Substitutions in an antibody Fv modelled against glucosamine 6-phosphate N-acetyltransferase

The binder covers a strand of the target, the turn that follows it and a neighboring helix, a surface that mixes exposed backbone with hydrophobic and charged side chains. The target is glucosamine 6-phosphate N-acetyltransferase from Poales. All structures are computer models, and every effect on binding is predicted from their interfaces rather than measured.

Target sequence: MTQTQACFADLATLGDNHYVGVIEDPVSGRILASGSVLIERKFIRGGCKVGHIEDVVVDKAARRIHLGQRIVDHLVHYAKTIGCYKVILDCKPDLRGFYKKCGFVESNVQMALYF

Starting Fv: VH: QVQLQESGPGLVKPSETLSLTCTVSGGSVNSSLPAWGWIRQPPGKGLEWIGSIYFGGSTDYNPSLKSRVTISVDTSKNQFSLKMNSMTAADTAVYYCARNQEYPKGGIIRLYLNLLAYWGQGTLVTVSS VL: QSALTQPPSVSGAPGQRVAISCTGSSANSDDWASVHWYQQLPRTAPKLLIYGANKRESGVPDRFSGSQSGTSASLVITGLQPEDEADYFCQSLDFSLAAGVFGTGTKVTVL

Binder residues carry the prefix H: (heavy chain) or L: (light chain), and target residues have none. Numbering is sequential along each chain. At the outset, CDR-H3 runs along the strand around V22, CDR-H1 and CDR-H2 face the helix around R70 and H74, and the light chain meets D25, V27 and I65. Each design is built on and compared with the baseline, the best design so far.

Design 1, H:D60→N/L:D30→Y, leaves predicted affinity about the same. Either residue at H:60 in CDR-H2 only grazes the R64–H66 loop. In CDR-L1, tyrosine gives up the aspartate's salt bridge to R30, which suggests that this pairing contributes little. Neither substitution is kept.

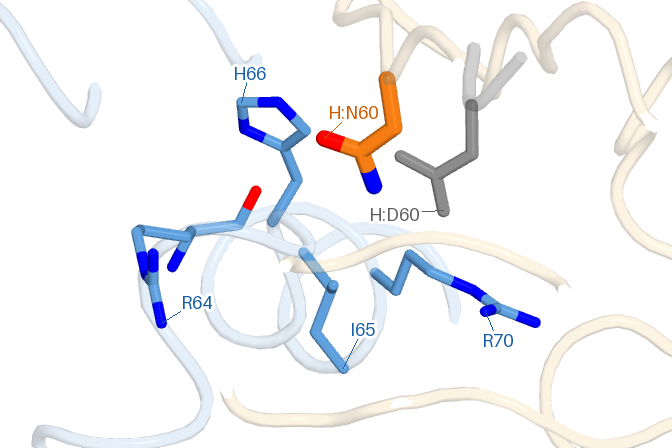
H:D60→N near R64, I65, H66 and R70, with the old side chain gray, the new one orange and target residues blue. Here and below, any dashes link polar atoms that lie close in one sampled model; the text goes by what most predictions agree on, which may be fewer bonds.

Design 2, H:N30→G, is neutral in the calculation. This CDR-H1 asparagine only brushes H77, and glycine makes no stable contact, so little seems to be lost. The starting Fv remains the baseline.

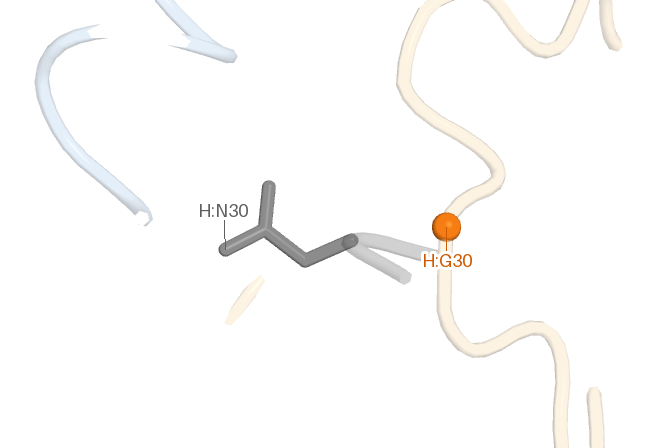
H:N30→G, with the old binder laid onto the new pose and no target residue close enough to be drawn.

With design 3, H:L111→Y/L:K55→R, predicted affinity is higher. The CDR-H3 leucine rests against I23, whereas tyrosine hydrogen-bonds to Y19 and H74, packs against H74 and pairs its backbone with V22 and E24. In CDR-L2, lysine hardly reaches P26, but arginine lies against it and forms a salt bridge with E24. Both add polar contacts that could explain the gain, and both enter the baseline.

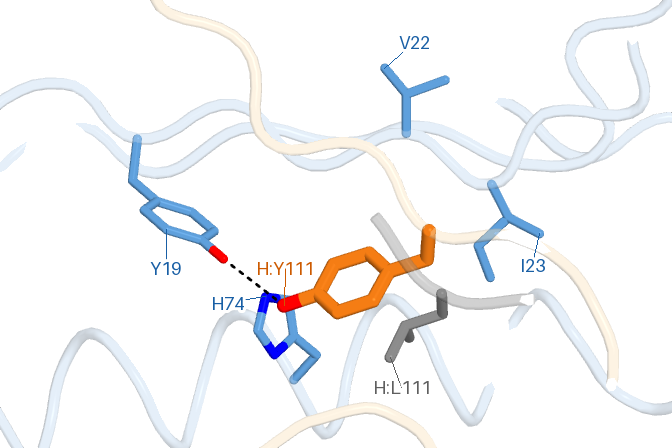
H:L111→Y beside Y19, V22, I23 and H74.

Design 4, H:G106→I/L:F95→L, is strongly disfavored by the calculation and is discarded. No reliable bound arrangement emerges, so any explanation is tentative. H:G106 has no stable contact but may allow a turn in CDR-H3 that branched isoleucine resists. Leucine may also cover L32 and I65 less fully than the CDR-L3 phenylalanine does.

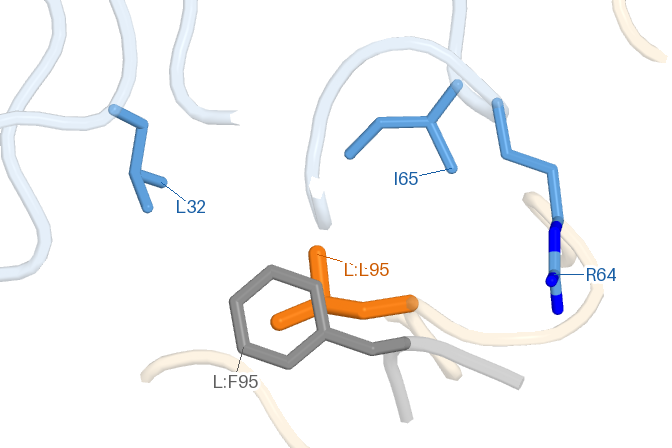
L:F95→L near L32, R64 and I65.

Design 5, H:I109→T, is expected to help and becomes the baseline. Like isoleucine, threonine packs against Y19 and pairs its backbone with V20 and V22. It retains the β-branching that suits a strand while being smaller and more polar. The new contacts lie elsewhere, with H:S32 engaging H74 and H77 and H:L33 reaching I23, so the benefit may come from better seating of CDR-H1.

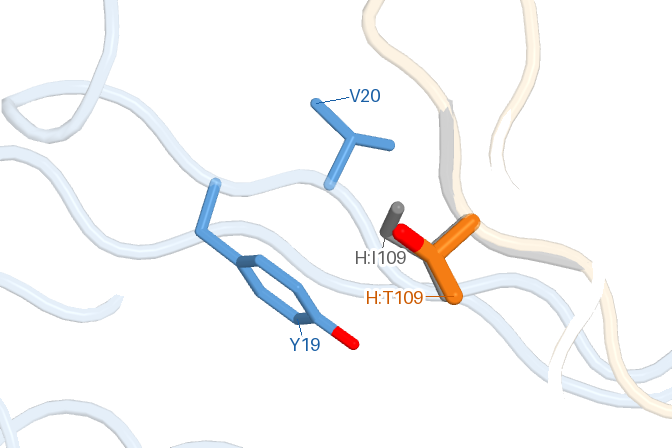
H:I109→T next to Y19 and V20.

For design 6, H:S32→R/L:A33→G, predicted binding is much weaker. Serine's hydrogen bond and packing with H74 disappear, and arginine instead lies against Y78 and bonds to H77 through its backbone. H:L33 also loses I23, while L:33 remains marginal to D25. Arginine may be too large here, although the glycine could also loosen CDR-L1. The baseline stands.

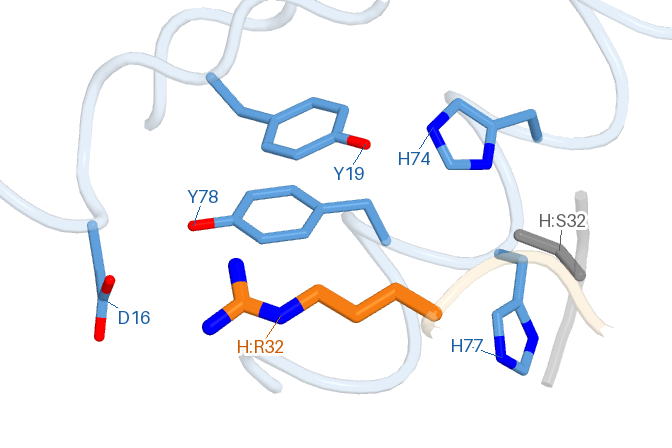
H:S32→R near Y19, H74, H77 and Y78, with the old binder laid onto the new pose.

Design 7, H:L113→F/L:S34→K, has far lower predicted affinity and is set aside. The complex cannot be modelled with confidence. In the baseline, H:L113 nestles among I23, L32 and L67, and L:S34 hydrogen-bonds to D25 and the V27 backbone. Phenylalanine could crowd the first site, and a long lysine is unlikely to reproduce serine's short-range bonds at the second.

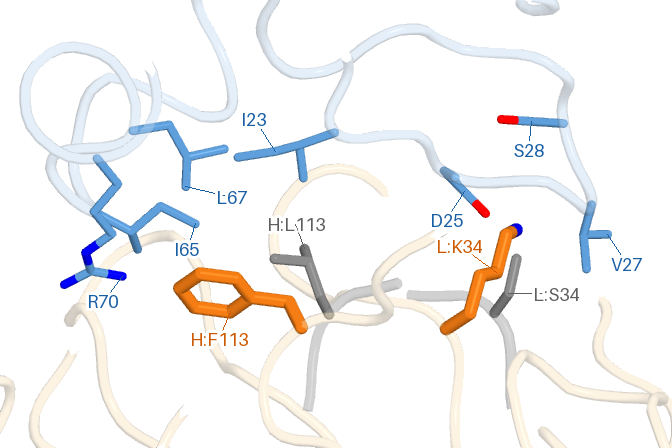
H:L113→F/L:S34→K among I23, D25, V27, I65 and L67.

Design 8, L:L93→F, makes little difference to predicted binding and is not retained. The larger CDR-L3 side chain turns a glancing contact with I65 into firm packing. However, L:A98 loses I65 and H:L113 trades I23 for I65, so the gains and losses may cancel.

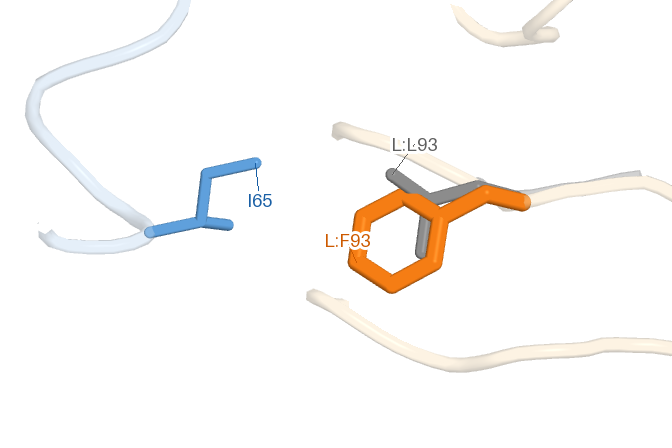
L:L93→F beside I65.

Design 9, H:L113→F alone, is expected to hurt greatly and is rejected. Again no dependable complex is obtained. The hollow between I23, L32 and L67 appears to suit leucine better than a rigid ring. This substitution could by itself account for design 7, leaving the effect of L:S34→K unknown.

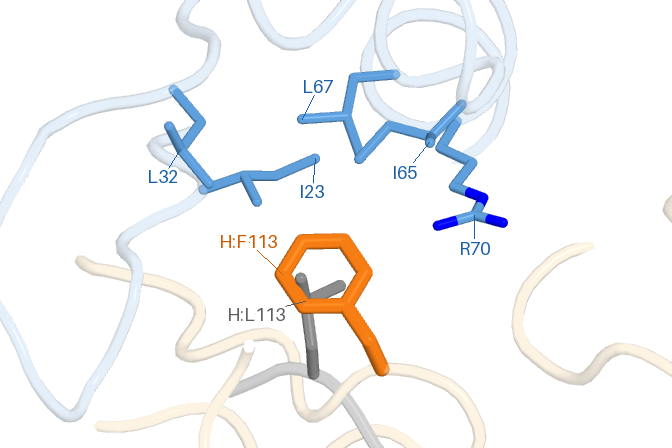
H:L113→F surrounded by I23, L32, I65, L67 and R70.

Design 10, H:N30→G/H:S32→G/H:G107→N/L:L93→F, is favored by the calculation, and all four substitutions join the baseline. Where H:G107 only skims V20, asparagine pairs its backbone with V20, packs against H18 and hydrogen-bonds to that residue's side chain and backbone. H:T109 now hydrogen-bonds to Y19 in place of H:Y111, and L:F93 packs against I65. The new glycines largely release H74 and H77. Because H:N30→G and L:L93→F are each neutral on earlier baselines, firmer pairing along the strand is a plausible cause, but no design isolates it.

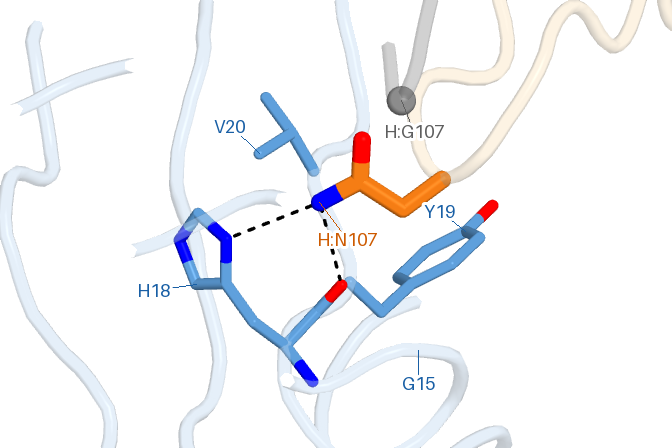
H:G107→N alongside G15, H18, Y19 and V20.

Predicted affinity is much lower for design 11, H:G32→S/H:L33→Y/H:S58→D/H:N107→L, which is dropped. Leucine at H:107 lacks the hydrogen-bonding amide and leaves H18 and V20 for A12. Tyrosine at H:33 loses the leucine's packing with I23, R70 and H74, and the restored serine finds no stable partner. H:D58 replaces a hydrogen bond to R70 with a salt bridge and also engages H66, apparently without offsetting these losses.

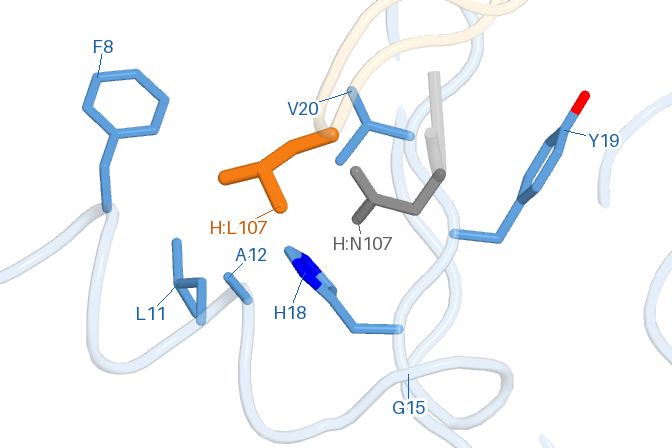
H:N107→L near A12, H18, Y19 and V20.

Design 12, H:N107→S/L:S34→Y/L:F93→S/L:S96→W, also gives far weaker predicted binding, so the baseline is unchanged. H:S107 contacts Y19, V20 and V22 rather than H18, suggesting that the loop slips along the strand. L:Y34 still bonds to D25 but not to the V27 backbone, L:S93 loses I65, and L:W96 reaches A61. The whole Fv shifts, with H:Y54 and H:S58 leaving R70, and no single substitution can be blamed.

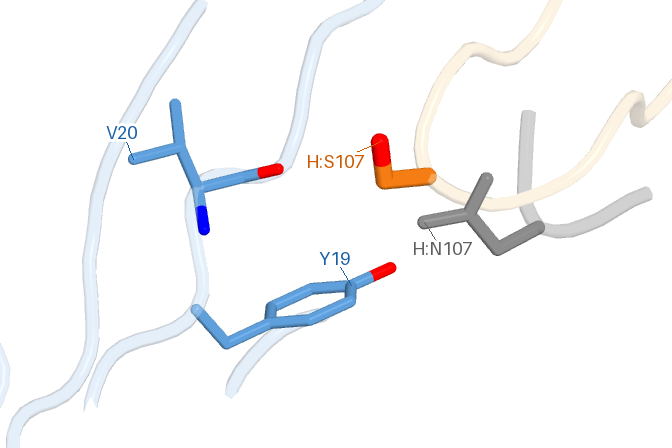
H:N107→S near Y19 and V20, with the old binder laid onto the new pose.

The calculation strongly disfavors design 13, H:Y54→V/H:L113→F, and it is not adopted. Valine still packs against R70, as tyrosine does. Phenylalanine adds I23, L67 and the E24 backbone to the leucine's contacts with L32 and I65, but H:Y112 and L:R55 lose their polar bonds to E24. The ring may fit only by disturbing its neighbors, consistent with design 9, though the valine may also contribute.

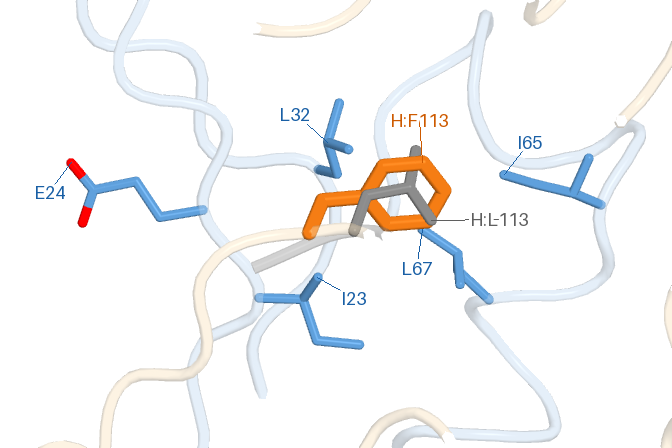
H:L113→F among I23, E24, L32, I65 and L67.

Design 14, H:Y111→D/H:Y112→F, is expected to hurt severely and is not kept. Its placement on the target is too uncertain to assign contacts. Aspartate removes the ring that lies against H74 and puts negative charge near E24. Phenylalanine lacks the hydroxyl with which H:Y112, packed against E24 and P26, probably bonds to E24. Either change could be responsible.

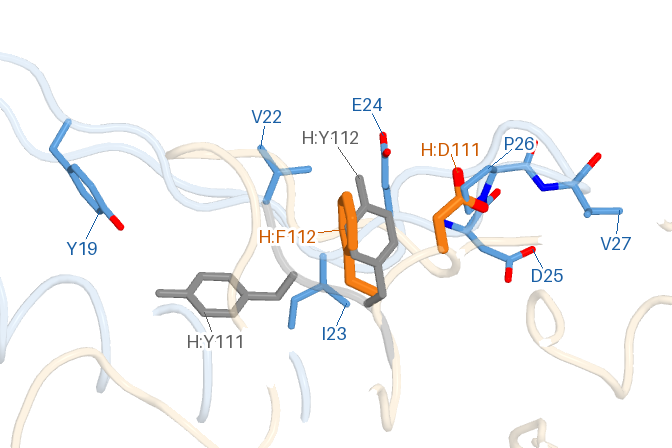
H:Y111→D/H:Y112→F near Y19, V22, E24, P26 and H-bonding strand residues I23 and D25, with the variant laid onto the earlier design's pose.

The best overall is design 10, with a confidently modelled interface and much higher predicted affinity than the starting Fv. It carries H:N30→G/H:S32→G/H:G107→N/H:I109→T/H:L111→Y/L:K55→R/L:L93→F.

Final Fv: VH: QVQLQESGPGLVKPSETLSLTCTVSGGSVGSGLPAWGWIRQPPGKGLEWIGSIYFGGSTDYNPSLKSRVTISVDTSKNQFSLKMNSMTAADTAVYYCARNQEYPKGNITRYYLNLLAYWGQGTLVTVSS VL: QSALTQPPSVSGAPGQRVAISCTGSSANSDDWASVHWYQQLPRTAPKLLIYGANRRESGVPDRFSGSQSGTSASLVITGLQPEDEADYFCQSFDFSLAAGVFGTGTKVTVL

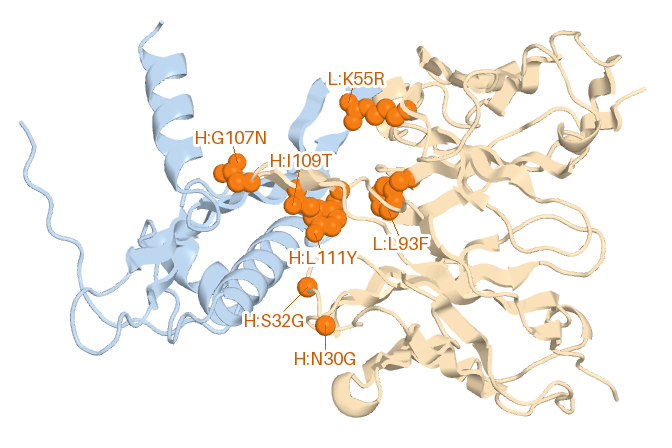
The final complex, with the target pale blue, the binder pale orange and side chains that differ from the start as orange spheres.

The predictions favor a CDR-H3 that pairs its backbone with V20, V22 and E24 and offers side chains able both to pack and to hydrogen-bond: asparagine at H:107 for H18, threonine at H:109 for Y19, and tyrosines at H:111 and H:112 for H74 and E24. Arginines at H:110 and L:55 complement E24, while H:S58 and H:D60 meet R70. Leucines at H:33 and H:113, with phenylalanines at L:93 and L:95, cover I23, L32 and I65, and a small hydroxyl at L:34 suits D25 and V27.

The clearest thing to avoid is phenylalanine at H:113. Bulkier residues at H:32, H:33, H:106 or L:34, replacement of H:N107, a smaller residue at L:95 and negative charge at H:111 are also disfavored, although each is seen only in combination with other substitutions.